The target is the addiction module toxin RelE from Enterobacterales.

Target sequence: MGVYLTPEFDAERRRLGITDKILCKTARKVFSGLKGSQLGKFTYKRRMALPKVSERDGARSIIFFNDGEHLYFFYLYAKSSLTKKKGKEIEDAEIDIFCSIASDFIEMDESRIKALLEEKELFEVNCDE

Starting nanobody, numbered sequentially along the chain: EVQLVESGGGLVQPGGSLRLSCAASGFTFSDHAMSWVRQAPGKGLEWIGRILPYGLTYYNPSLKSLVTISRDNSKNTLYLQMNSLRAEDTATYYCAKRIDGLFSPYVDPDDYYWGQGTTVTVSS

A model of the two together, with the target as the first chain:
Amino acid sequence: MGVYLTPEFDAERRRLGITDKILCKTARKVFSGLKGSQLGKFTYKRRMALPKVSERDGARSIIFFNDGEHLYFFYLYAKSSLTKKKGKEIEDAEIDIFCSIASDFIEMDESRIKALLEEKELFEVNCDE
Amino acid sequence: EVQLVESGGGLVQPGGSLRLSCAASGFTFSDHAMSWVRQAPGKGLEWIGRILPYGLTYYNPSLKSLVTISRDNSKNTLYLQMNSLRAEDTATYYCAKRIDGLFSPYVDPDDYYWGQGTTVTVSS
């Protein structure tokens, strides 16, 4: 089981100080069954701790995962940035979009993943101990 | 300054096909993800999809079977291929680039650079 990031997630997590160590710790929890809030098929929301910020007020990650398969960190946002938007933190139409994209990612075979890594449209986190 | 200029709109019969183009300038096109958004008369903005610099695409599931987004980085041009068009696909279609580069399925007009739009009318 691999751990992957989209380029936008990688850029934002680096900006927020979320290290590979933090991502790997989160991935191990997800692999053990602690997946966070399920938004839909293959799609989970997890809290992410930020340096010097409580988890309640920190960041959220949207994760794509199917048991026994790869984990994808897809979308990273700060909860405080969303409180300035009207309505739900994530609207139902947005959930549908995430779930459709999640299905596409989960269905990728190894050759497609390799191509995305080579094109730098996907990055891998090495979580080997 | 970022400039986005859409073209290719017009009148098309139901069941028809149309390809829209967007000429981009004022930024390094090949380094940036691009989006298509549409607005039907009297309706809100509807996100169509997003394409990453090397071609990975994300689509609104409600439109996924009808559209294909592509890009030609050598020509700084973004494309939207639409097939099996229906009357409800009548809209102004916008090429859009996020100001911050981050993905979001929510369309806030203040988060994007916009083109002028090109109008597609699907009618008998």

Every structure here is modelled, and every effect on binding comes from a computed interface score rather than an experiment.

## Position 103

What happens when the nanobody's CDR3 takes the swap phenylalanine 103 to tyrosine?

The mutant is predicted to bind far more weakly than the starting design, which remains the incumbent. Phe103 rests against the target's Phe74, Phe98 and Ile101. Tyrosine keeps the phenylalanine contacts and adds packing and a backbone hydrogen bond with target Tyr75, but loses Ile101. Binder Tyr106 also meets target Glu94. These gains apparently cannot pay for placing a hydroxyl in a hydrophobic patch.

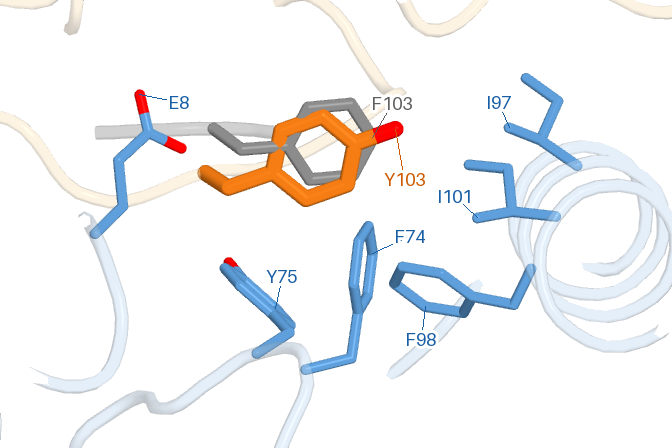
Phenylalanine 103 to tyrosine, with the old side chain gray, the new one orange and target residues, including Phe74, Tyr75, Phe98 and Ile101, blue. Here and below, any dashes link polar atoms that lie close in one sampled model; the discussion ignores those that don't recur across predictions.

## Position 58

How does tyrosine 58 to asparagine, in CDR2, compare?

It is far inferior by the score and is dropped. The binder's tyrosine spans target Phe74, Ile101 and Phe105, whereas asparagine reaches only Ile101. A short polar side chain probably leaves too much of this hydrophobic surface uncovered.

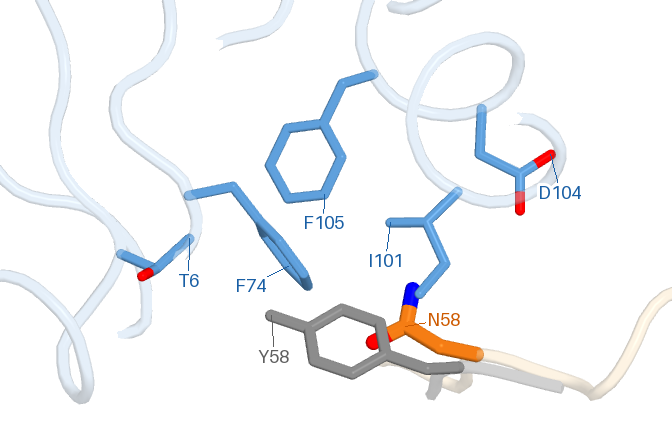
Tyrosine 58 to asparagine, beside target Phe74, Ile101 and Phe105.

## Position 33

What does alanine 33 to arginine do in CDR1?

Predicted binding is weaker, so alanine stays. Ala33 only grazes target Glu8, while arginine lies against it and forms a salt bridge. Binder Phe103 also gains contact with Glu8 and a backbone hydrogen bond to target Tyr75. These additions do not explain the decline, although Glu8 already pairs with binder Arg50 and may have little to offer another arginine.

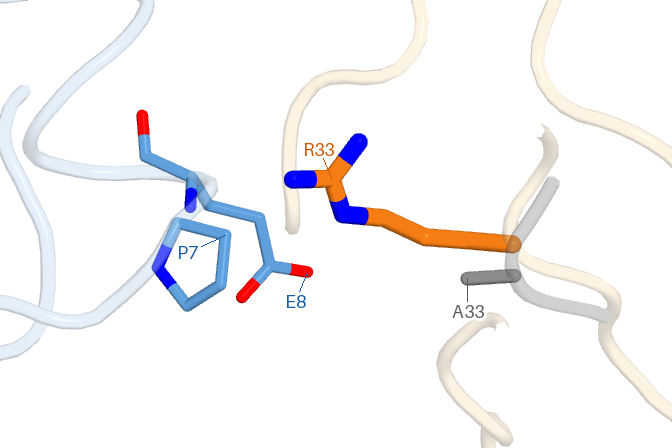
Alanine 33 to arginine, near target Pro7 and Glu8.

## A branched chain at 58

What follows from tyrosine 58 to isoleucine?

This mutant is far inferior by the score and is set aside. It cannot be placed reliably on the target, so its contacts are unknown. Isoleucine is hydrophobic, but its short, branched shape may be unable to cover target Phe74, Ile101 and Phe105 as the flat ring does.

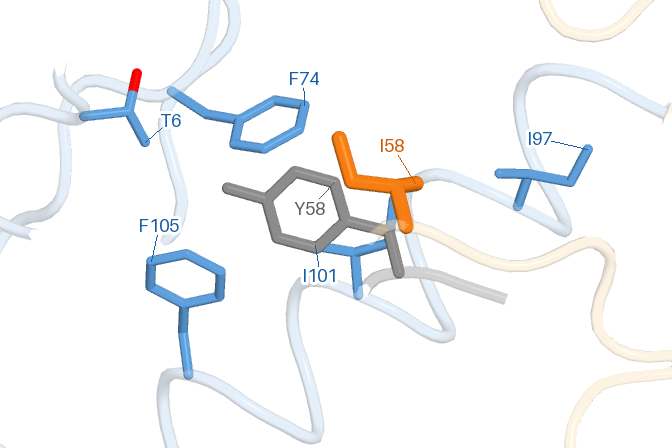
Tyrosine 58 to isoleucine, with target Phe74, Ile97, Ile101 and Phe105.

## The hydroxyl at 58

What is the effect of tyrosine 58 to phenylalanine, which removes only the hydroxyl?

The mutant is predicted to bind more weakly, and tyrosine is retained. Either ring lies against target Phe74, Ile101 and Phe105, so the contacts leave the loss unexplained. The hydroxyl seems to contribute something, perhaps by suiting a partly exposed edge of the interface or by steadying the binder itself.

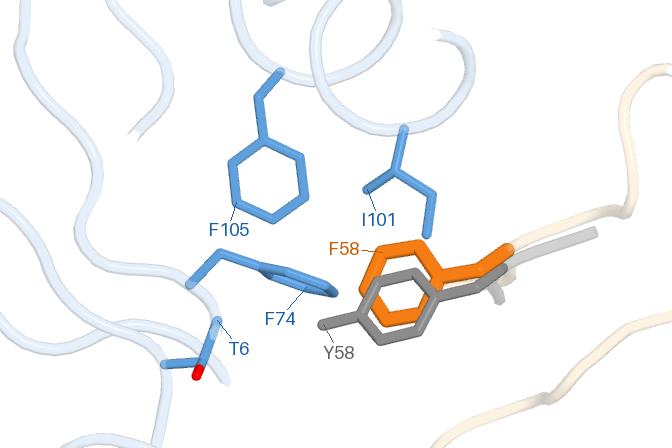
Tyrosine 58 to phenylalanine, with target Thr6, Phe74, Ile101 and Phe105.

## Positions 55 and 105

How does the binder fare with glycine 55 to lysine in CDR2 and proline 105 to glutamate in CDR3?

By the score it is far inferior, and neither swap is kept. In the incumbent, Gly55 makes a backbone hydrogen bond to target Glu121, and Pro105 sits against target Glu94, Ile97 and Phe98. The mutant has no dependable pose. Glutamate might be repelled by Glu94, or losing glycine might strain CDR2, but the effects cannot be separated.

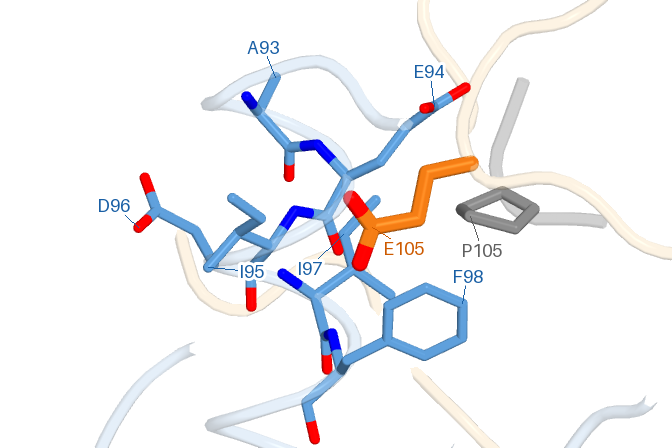
Proline 105 to glutamate, laid onto the earlier design's pose beside target Glu94, Ile97 and Phe98.

## Position 54

Where does tyrosine 54 to arginine, in CDR2, leave the design?

It is predicted to bind more tightly and becomes the incumbent. Like tyrosine, arginine lies along target Glu119 and Glu121 and makes a backbone hydrogen bond to Glu121. Elsewhere, binder Tyr106 settles against target Glu94, while binder Leu102 loses its packing with target Glu12. A positive charge plausibly suits the neighboring glutamates, even though no salt bridge appears here in the model.

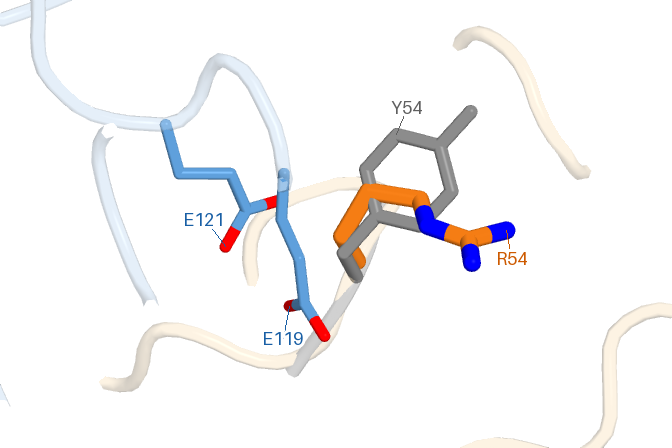
Tyrosine 54 to arginine, beside target Glu119 and Glu121.

## Positions 58 and 106

With Arg54 carried forward, what comes of tyrosine 58 to leucine together with tyrosine 106 to tryptophan?

Computed binding is much weaker, and the incumbent stands. Its Tyr58 covers target Phe74, Ile101 and Phe105, and its Tyr106, in CDR3, touches target Lys85 and Glu94. The mutant's placement is too uncertain to assign new contacts. Earlier swaps at 58 make leucine a suspect, but the bulkier tryptophan could also contribute.

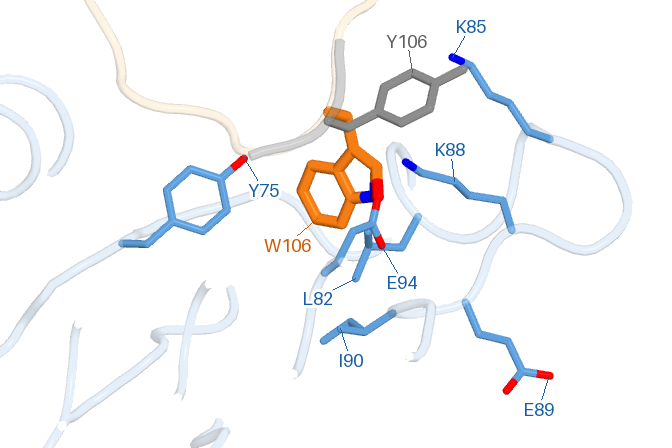
Tyrosine 106 to tryptophan, among target Leu82, Lys85, Glu89 and Glu94.

## Asparagine at 58 with Arg54

How does tyrosine 58 to asparagine behave now that the binder carries Arg54?

Again it is far inferior by the score and is discarded. Asparagine keeps target Ile101 but gives up target Phe74 and Phe105. Binder Leu102 regains its packing with target Glu12, which seems poor compensation for the missing ring.

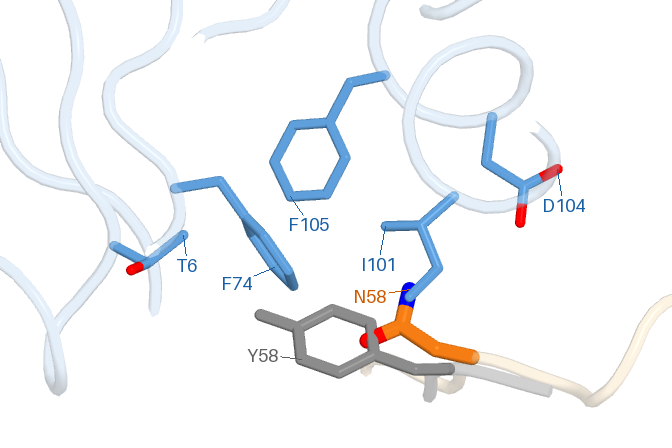
Tyrosine 58 to asparagine, with target Phe74, Ile101, Asp104 and Phe105.

## Position 56

What should be expected of leucine 56 to aspartate in CDR2?

Much weaker binding is predicted, so leucine remains. Leu56 nestles against target Leu116 and Glu121, with a backbone hydrogen bond to the latter. No trustworthy pose emerges for the mutant. Aspartate would probably sacrifice the hydrophobic contact while bringing a negative charge close to Glu121.

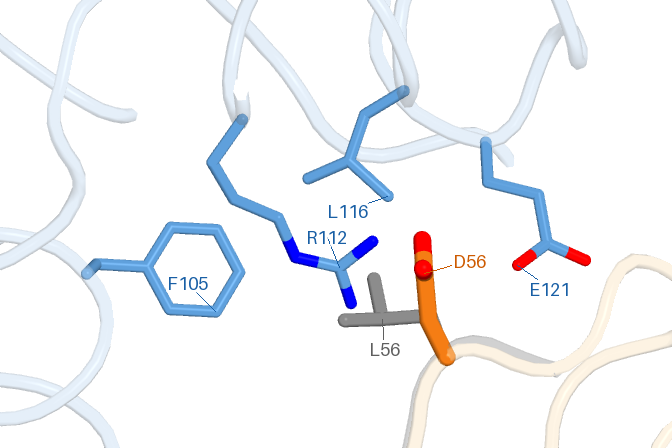
Leucine 56 to aspartate, laid onto the earlier design's pose near target Arg112, Leu116 and Glu121.

## Position 52

Which way, if any, does leucine 52 to tyrosine in CDR2 move the prediction?

The mutant is about level by the score and is not adopted. Leucine touches target Pro7 and Glu121, and tyrosine trades Pro7 for packing and a hydrogen bond with target Glu8. Binder Leu102 and Phe103 also come against Glu8, but Phe103 loses target Phe98. The gains and losses appear to cancel.

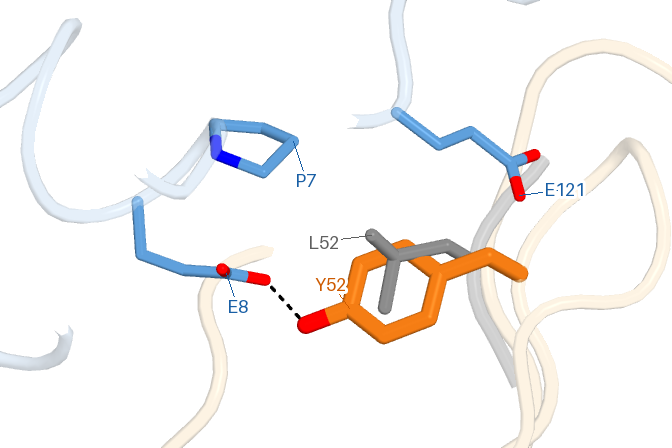
Leucine 52 to tyrosine, with target Pro7, Glu8 and Glu121.

## An aromatic ring at 105

What results from proline 105 to phenylalanine in the binder?

Predicted binding is essentially unchanged, and proline stays. The new ring keeps target Ile97 and Phe98, leaves Glu94 and reaches Phe74 and Ile101. Meanwhile, binder Phe103 loses target Phe98 and gains a backbone hydrogen bond to Tyr75. The binder's rings may be sharing the same hydrophobic surface, so that extra bulk adds little.

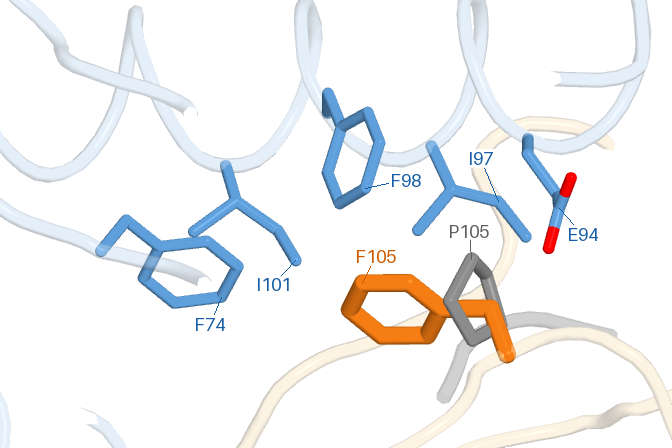
Proline 105 to phenylalanine, beside target Phe74, Ile97, Phe98 and Ile101.

## Positions 54 and 56

How does arginine 54 to tyrosine, combined with leucine 56 to lysine, turn out?

The pair is far inferior by the score, and both are dropped. The incumbent's Arg54 and Leu56 together cover target Leu116, Glu119 and Glu121, whereas the mutant's pose is unresolved. Restoring tyrosine undoes an earlier gain, and lysine may be a poor partner for Leu116 despite the nearby acids. Its share is uncertain because it is not tested alone.

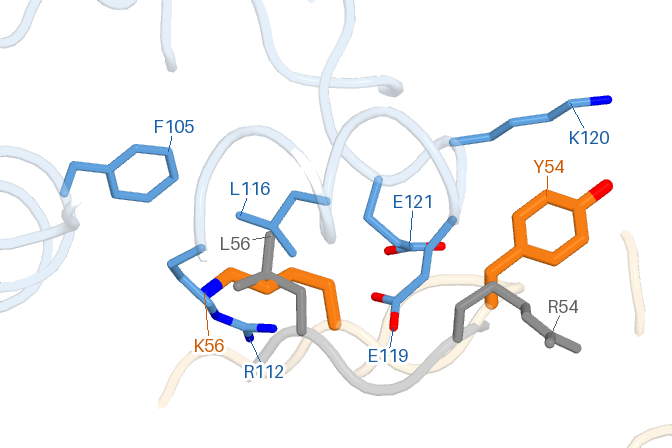
Arginine 54 to tyrosine and leucine 56 to lysine, near target Leu116, Glu119 and Glu121.

## An amide at 103

What does phenylalanine 103 to glutamine do to the incumbent?

The mutant is expected to bind far more weakly and is not kept. In the incumbent, Phe103 lies among target Phe74, Tyr75 and Phe98 and makes a backbone hydrogen bond to Glu8. With glutamine, the complex cannot be modelled confidently. Taken with the tyrosine result, this suggests that the site prefers a wholly nonpolar ring.

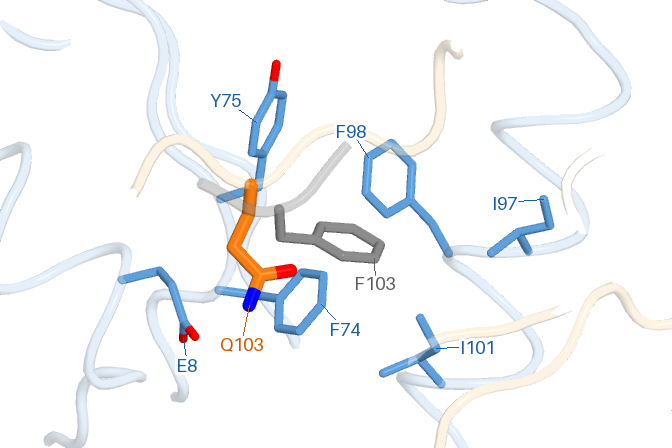
Phenylalanine 103 to glutamine, with target Glu8, Phe74, Tyr75 and Phe98.

## Phenylalanine at 58 with Arg54

How does tyrosine 58 to phenylalanine fare in the Arg54 background?

Here it is far inferior by the score, so Tyr58 stays. The ring still meets target Phe74, Ile101 and Phe105, and binder Leu102 recovers its packing with target Glu12. Nothing in these contacts accounts for so large a drop.

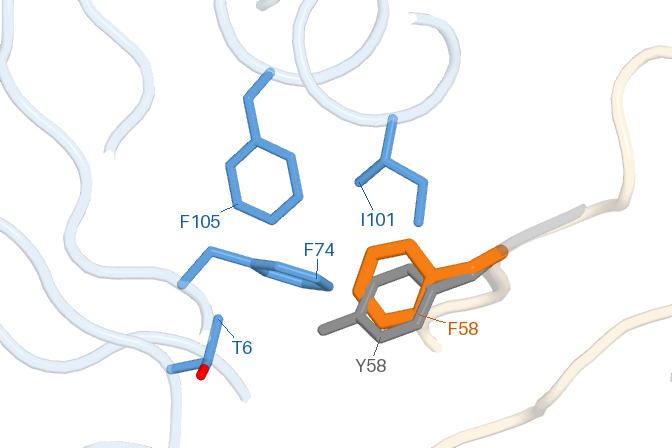
Tyrosine 58 to phenylalanine, beside target Phe74, Ile101 and Phe105.

## Positions 58 and 111

What if tyrosine 58 to asparagine is paired with aspartate 111 to serine in CDR3?

The prediction is much weaker binding, and neither swap is retained. Asn58 again touches only target Ile101, and binder residue 111 makes no lasting target contact in either form. Binder Leu102 gains target Glu12, but binder Leu56 and Phe103 lose their packing with target Glu121 and Tyr75, respectively. Asparagine alone already causes a large loss, and serine does not rescue it.

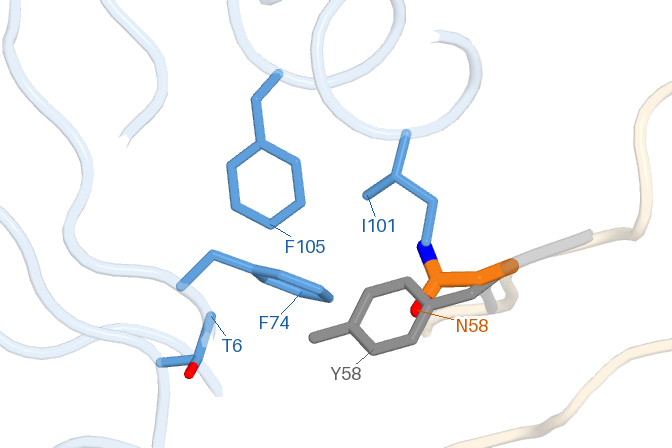
Tyrosine 58 to asparagine, near target Thr6, Phe74, Ile101 and Phe105.

## Positions 102 and 106

What happens with leucine 102 to arginine and tyrosine 106 to arginine, both in CDR3?

This mutant is predicted to bind more tightly and replaces the incumbent. Leu102 merely brushes target Glu8 and Glu12, whereas Arg102 forms a salt bridge with Glu12. Tyr106 rests against target Lys85 and Glu94; Arg106 keeps the Glu94 packing, adds a salt bridge to it and hydrogen bonds to the backbone of target Glu89.

Each arginine also approaches a positive target residue, Arg15 for Arg102 and Lys85 for Arg106. The attractions presumably outweigh that repulsion, though neither swap can be credited separately.

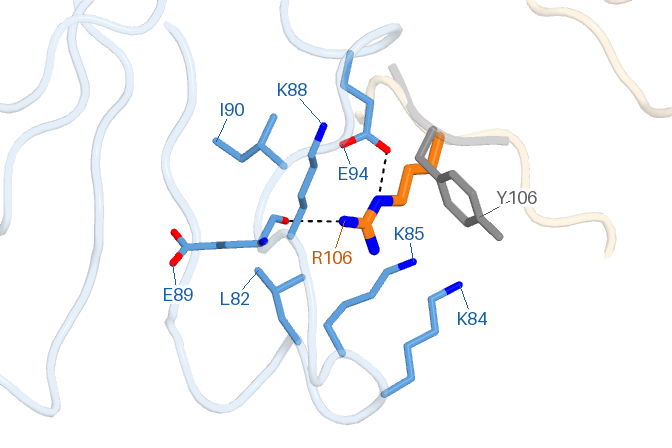
Tyrosine 106 to arginine, among target Lys85, Glu89 and Glu94.

## What the predictions favor

The best design carries Arg54, Arg102 and Arg106 and is far superior to the start by the score.

Final sequence: EVQLVESGGGLVQPGGSLRLSCAASGFTFSDHAMSWVRQAPGKGLEWIGRILPRGLTYYNPSLKSLVTISRDNSKNTLYLQMNSLRAEDTATYYCAKRIDGRFSPRVDPDDYYWGQGTTVTVSS

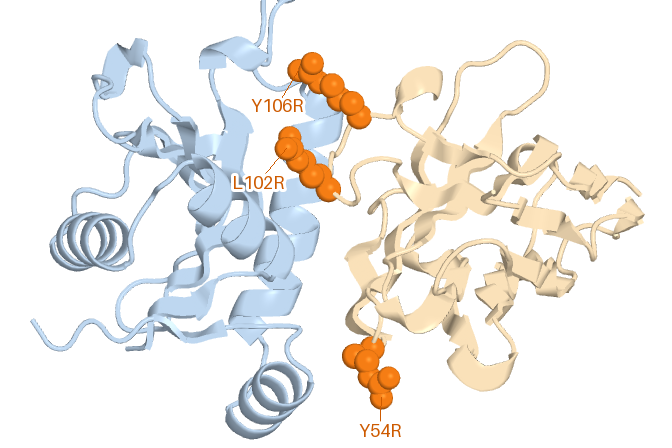
The whole final complex, with the target pale blue, the binder pale orange and side chains that differ from the start as orange spheres.

The predictions favor an aromatic core, with binder Tyr58 against target Phe74, Ile101 and Phe105, and binder Phe103 against target Phe74, Tyr75 and Phe98. Even exchanging tyrosine and phenylalanine is unfavorable at either position. Binder position 56 appears to need a hydrophobic side chain beside target Leu116, while binder positions 52 and 105 accept the larger rings tried without benefit.

Several untested binder residues also support the modelled interface. Trp47 and Pro61 lie against the target helix around Ile97, and Arg50 and Lys64 form salt bridges with target Glu8 and Asp104, respectively.

Around the core, the predictions favor arginines facing target glutamates: at 54 near Glu119 and Glu121, and at 102 and 106, tested as a pair, near Glu12 and Glu94. They argue against adding arginine at 33 beside the already paired Glu8, replacing Tyr58, making 103 more polar or putting a charge at 56.